The target is endoribonuclease YbeY from Halonatronomonas betaini.

Target sequence: MLNNLIDDERLDSNLLADLKELADNLLLDKSINDAEISITFVGNSKIKELNKTYRDKDEVTDVLSFPIDEELLGEVIISLPRALEQAKDYGHSLRREVGFLMVHGLLHILGYNHKSDADKAEMRKAEEELLEDHGFTR

Starting nanobody, numbered sequentially along the chain: DVQLQASGGGSVQAGGSLRLSCVASQNILRFFLVGWYRQVPGSQRERVALIIVDQINYAGSVEGRFTISRDNAKNSIYLQMNNLKPEDSAVYYCRANFDENYWGQGTQVTVSS

All structures and changes in binding here are computed, not measured.

The first candidate pairs V53D and D54L in the binder's CDR2. Val53 packs against the target's Leu50, Phe66 and Ile77, while Asp54 touches its Leu5 and salt-bridges its Lys46. Checked in silico, the pair looks like a downgrade. Asp53 takes over the salt bridge but loses Phe66 and Ile77, and Leu54 merely rests against Lys46. A charge probably suits this hydrophobic patch poorly, though neither mutation is tested alone.

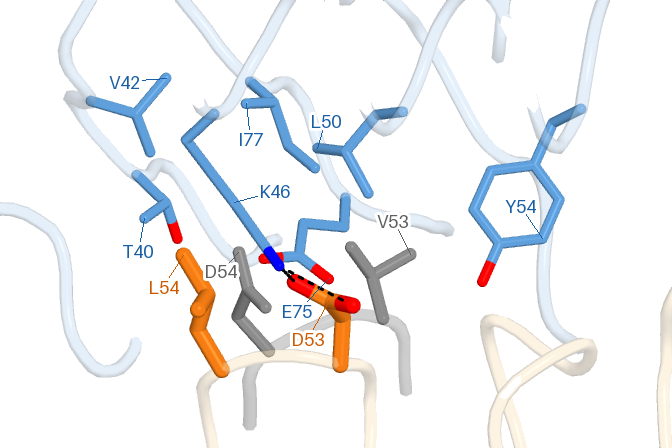
V53D and D54L near target Lys46, Leu50 and Ile77, with old side chains gray, new ones orange and target residues blue. Each close-up shows one of several predicted models, with close polar atoms joined by dashes; only those that persist from model to model count as bonds in the text.

R95F replaces a CDR3 arginine that hydrogen-bonds to the backbone of target Ile68. As a result, much predicted affinity is lost. The model cannot place this candidate reliably, so the cause is uncertain, but a bulky nonpolar ring may fit badly beside the target's loop.

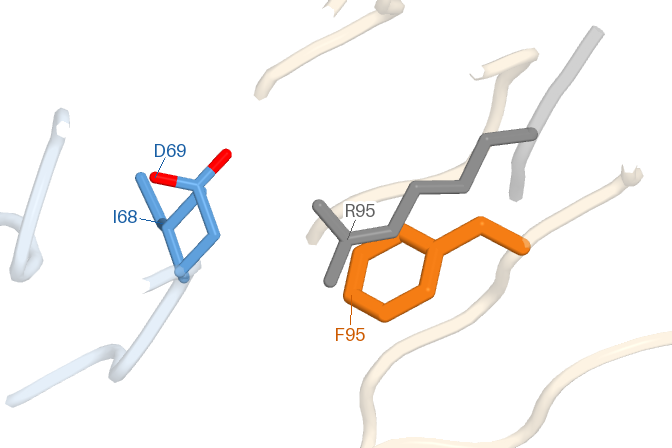
R95F beside target Ile68 and Asp69.

Q55L removes a CDR2 glutamine that hydrogen-bonds to the target's Asn3, Ser38, Thr40 and Glu75. The model expects binding to hold. Leucine packs against Asn3 and Glu75 instead, suggesting that those hydrogen bonds add little over bonds to water. The incumbent, the best design so far, remains the starting nanobody.

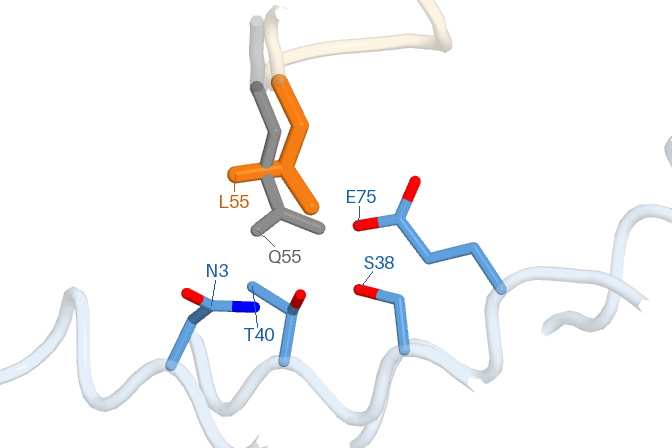
Q55L among target Asn3, Ser38, Thr40 and Glu75.

F31Y adds a hydroxyl to a CDR1 residue that makes a backbone hydrogen bond with target Tyr54. Predicted affinity falls relative to the incumbent. Tyr31 only grazes Tyr54, and binder Gln55 loses its bonds to Ser38 and Glu75, perhaps because the binder shifts slightly.

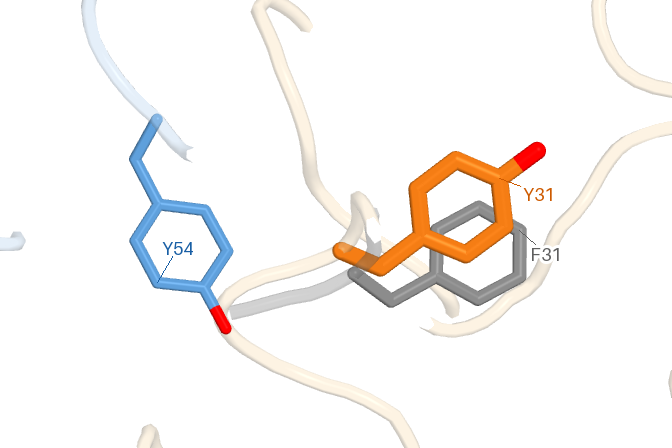
F31Y next to target Tyr54.

V53F enlarges the valine lying against target Leu50, Phe66 and Ile77. Swapped into the incumbent, it boosts modelled binding and is kept. The ring contacts Leu50, Tyr54, Phe66 and Glu75, probably filling the space between helix and strands more fully. Binder Arg30 and Phe98 gain polar contacts with target Asp56 and Arg55, although binder Asp54 loses its salt bridge.

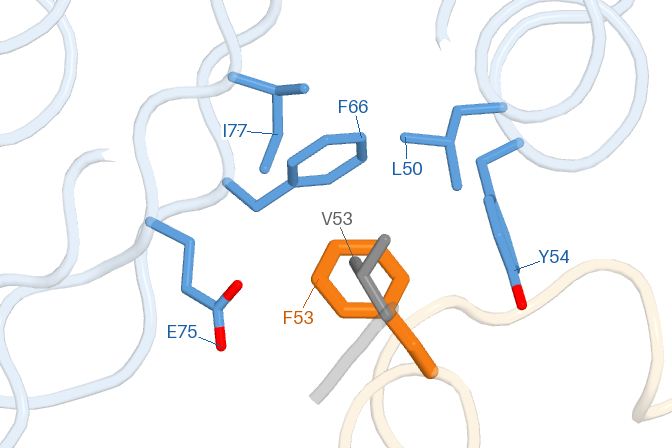
V53F among target Leu50, Tyr54, Phe66, Glu75 and Ile77.

N57S shortens a CDR2 residue that just brushes target Leu72. If tested, it should come out behind the incumbent. Ser57 has no lasting contact, and binder Arg47 and Phe98 lose their links to target Glu71 and Arg55. The small local change does not explain these wider losses.

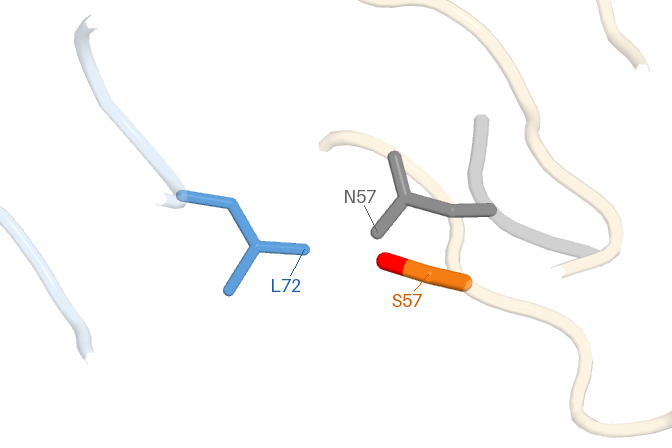
N57S near target Leu72.

F32Y alters a CDR1 ring that rests on target Tyr54 and Phe66. In silico, it looks like an upgrade and is carried forward. Tyrosine keeps that packing, extends it to Pro67 and hydrogen-bonds to the Pro67 backbone. The likely benefit is a new polar anchor at no cost in aromatic contact.

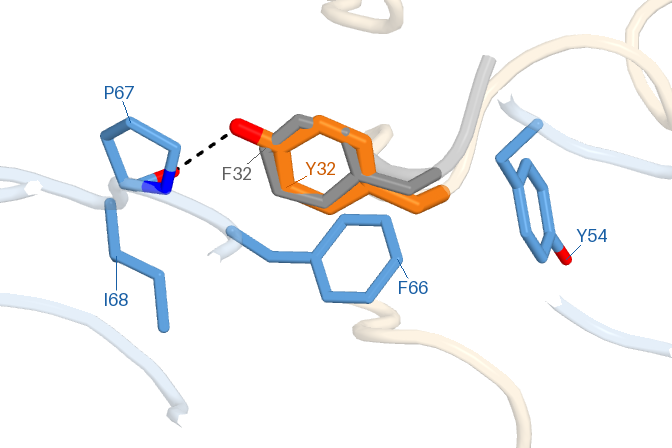
F32Y with target Tyr54, Phe66, Pro67 and Ile68.

The next candidate combines L33W and F98R. Binder Leu33 packs against target Ile68, and Phe98 in CDR3 makes a backbone hydrogen bond with target Arg55. Predicted affinity drops sharply. No trustworthy pose emerges; tryptophan may crowd Ile68, or the new arginine may be repelled by the target's Arg55.

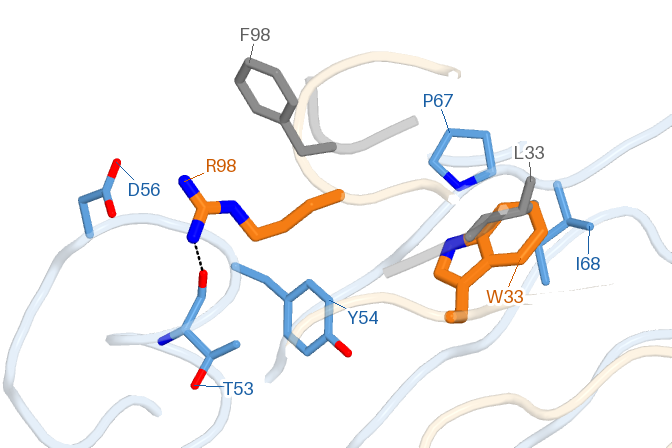
L33W and F98R near target Tyr54, Asp56, Pro67 and Ile68.

N97M changes a CDR3 residue in faint contact with target Pro67. The model expects binding to stay as it is. Methionine finds no steady partner, while binder Phe98 trades its hydrogen bond for packing on Tyr54. Position 97 seems peripheral, and the incumbent stands.

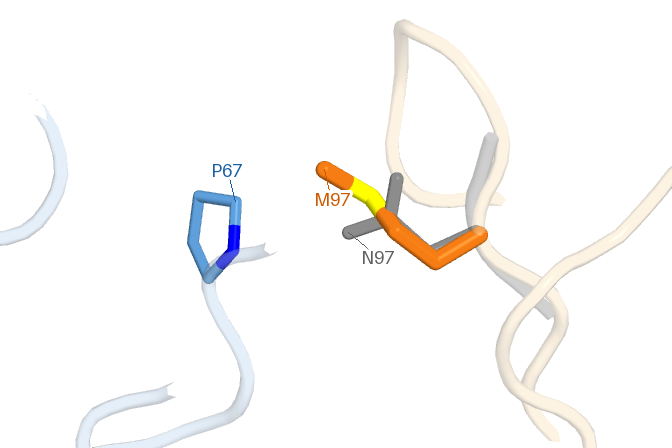
N97M near target Pro67.

Y32T and F53E replace two binder rings that both lie against target Tyr54 and Phe66. Predicted affinity falls far below the incumbent's. The pose is unreliable, but a small polar residue and a charged one would plausibly cover this aromatic patch poorly.

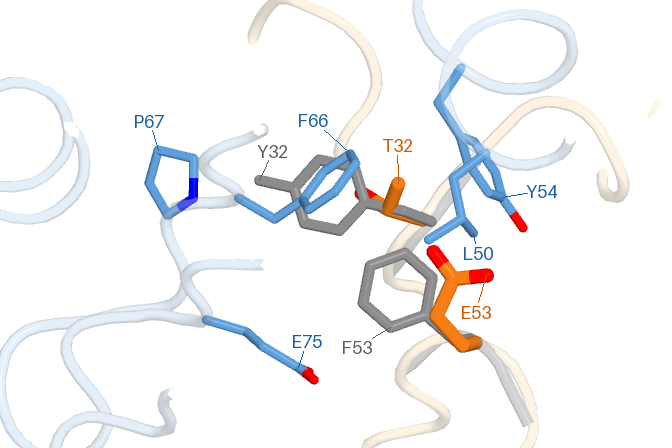
Y32T and F53E, laid onto the earlier design's pose, with target Leu50, Tyr54, Phe66, Pro67 and Glu75.

F31M and L50W alter lightly engaged binder residues: Phe31 now only skims target Tyr54, and Leu50 in CDR2 skims Ile68 and Asp69. Swapped into the incumbent, they severely impair modelled binding. Met31 remains marginal, Trp50 makes no stable contact, and binder Arg47 and Phe98 lose hold of target Leu72 and Arg55. Tryptophan's bulk may disturb its neighbours, but its role is not isolated.

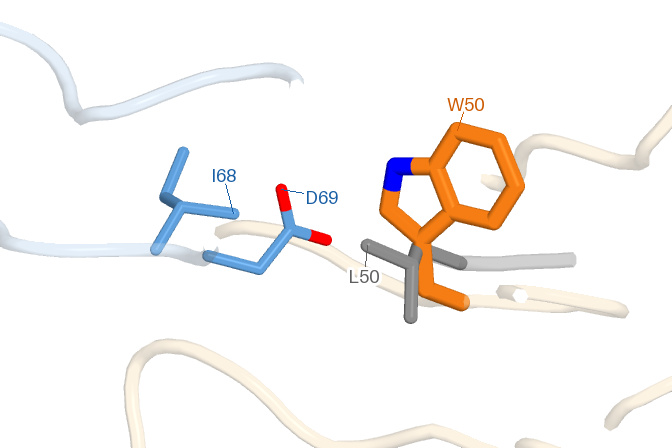
L50W near target Ile68 and Asp69.

F31V, Y32L and F98E together replace the binder's light touch on Tyr54, its ring anchored at Pro67, and the residue bonded to target Arg55. If tested, this candidate should come out far behind. The model settles on no dependable pose. Losing Tyr32's ring and hydroxyl is one possible cause among the three mutations.

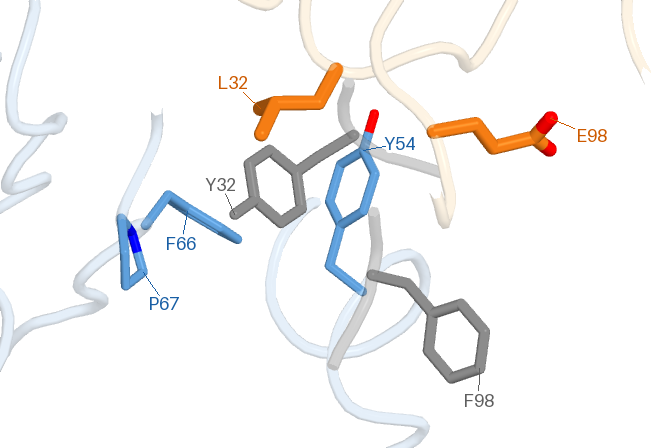
Y32L and F98E near target Tyr54, Phe66 and Pro67.

R30K, I52F and Q55R come next. Binder Arg30 now grazes target Thr53 and Tyr54, Ile52 packs on Ile68, and Gln55 no longer has a steady partner. Checked in silico, the trio looks like an upgrade and becomes the incumbent. Phe52 spans target Phe66, Ile68 and Glu75, the binder's new Arg55 salt-bridges Glu75, and Lys30 stays marginal. Broader packing and charge pairing probably help, though their shares are unknown.

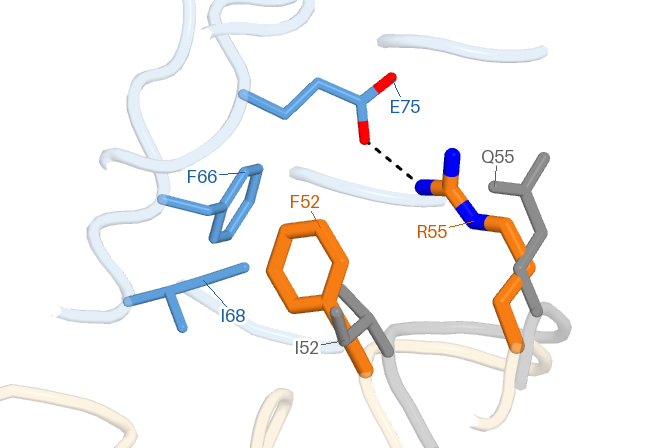
I52F and Q55R with target Phe66, Ile68 and Glu75.

Another candidate pairs F53L with F98N. Binder Phe53 now packs on target Tyr54, Phe66 and Ile77, and Phe98 has its backbone bond to target Arg55. With these mutations, predicted affinity is gained, and both are kept. Leu53 retains Tyr54 and Phe66, while Asn98 hydrogen-bonds to the target's Tyr54 backbone and Arg55. Leucine may be large enough beside Phe52, and asparagine may suit the helix's polar end.

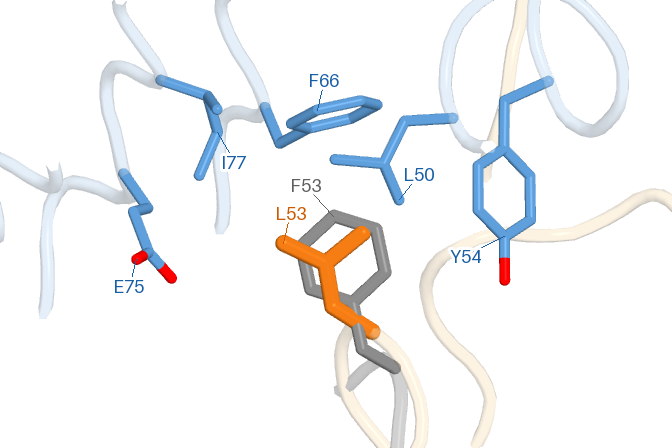
F53L among target Leu50, Tyr54, Phe66, Glu75 and Ile77.

N98I removes the binder amide bonded to target Tyr54 and Arg55. The model expects binding to hold, so Asn98 stays. Isoleucine makes only slight contact with target Arg55. Those hydrogen bonds therefore seem dispensable, and are unlikely to explain the preceding gain alone.

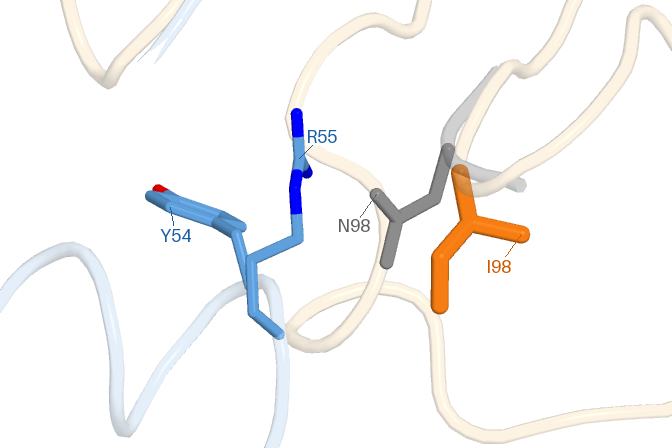
N98I beside target Tyr54 and Arg55.

R95H replaces the binder arginine bonded to the backbone of target Ile68. Predicted affinity stays level, leaving the incumbent in place. Histidine makes no persistent contact, so that bond appears optional here. Phenylalanine's earlier cost may reflect its size and nonpolar character, or the different surrounding sequence.

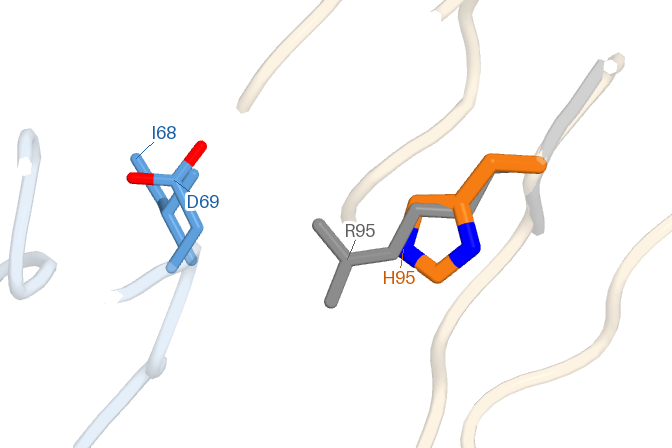
R95H beside target Ile68 and Asp69.

F52S, L53F and R55S change the binder's CDR2, where Phe52 covers target Phe66, Ile68 and Glu75, Leu53 meets Tyr54 and Phe66, and Arg55 pairs with Glu75. Swapped into the incumbent, they greatly impair modelled binding. Ser52 offers only a hydrogen bond to Glu75, Ser55 loses contact, and binder Arg47 loses its salt bridge to Asp69. Phe53 packs broadly, but apparently cannot compensate.

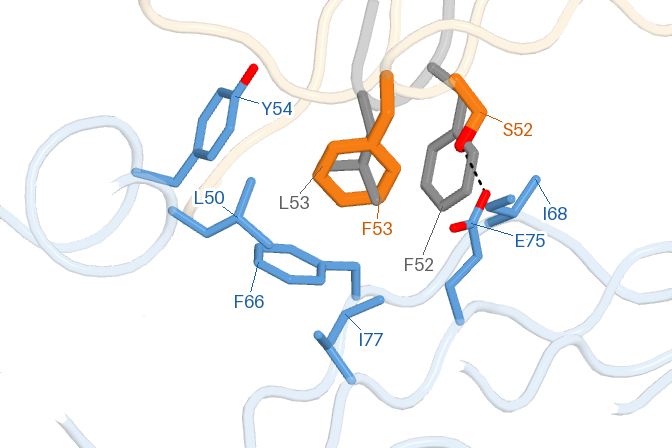
F52S and L53F with target Tyr54, Phe66, Ile68 and Glu75.

The best design is thus the incumbent carrying R30K, F32Y, I52F, V53L, Q55R and F98N. It is predicted to bind far better than the start, with a confidently modelled interface.

Final sequence: DVQLQASGGGSVQAGGSLRLSCVASQNILKFYLVGWYRQVPGSQRERVALIFLDRINYAGSVEGRFTISRDNAKNSIYLQMNNLKPEDSAVYYCRANNDENYWGQGTQVTVSS

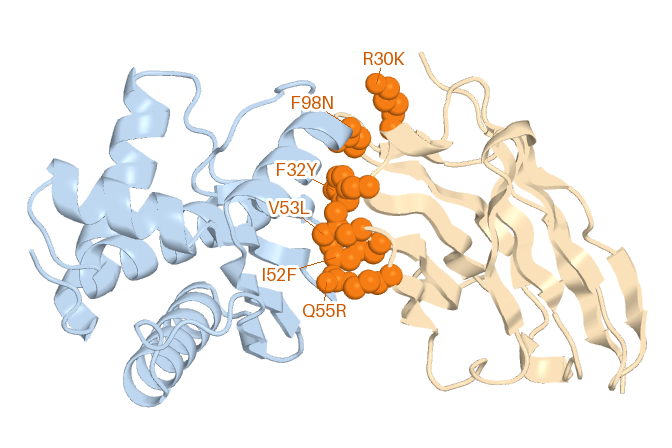
The final complex, with the target pale blue, the binder pale orange and side chains that differ from the start as orange spheres.

The predictions favor a binder that covers the target's Tyr54, Phe66 and Ile68 with hydrophobic side chains: tyrosine at 32, which also bonds to the Pro67 backbone, leucine at 33, phenylalanine at 52, and leucine or phenylalanine at 53. Around this core, the best design meets acidic target residues with complementary partners, Arg55 for Glu75 and framework Arg47 and Tyr37 for Asp69. Binder positions 97 and 98 allow some variation, and 95 accepts histidine.

The predictions disfavor F31Y, N57S and R95F individually. They also caution, through combined mutations only, against acids at 53, charges at 98, tryptophan at 33 or 50, and smaller side chains at 32, 52 or 55.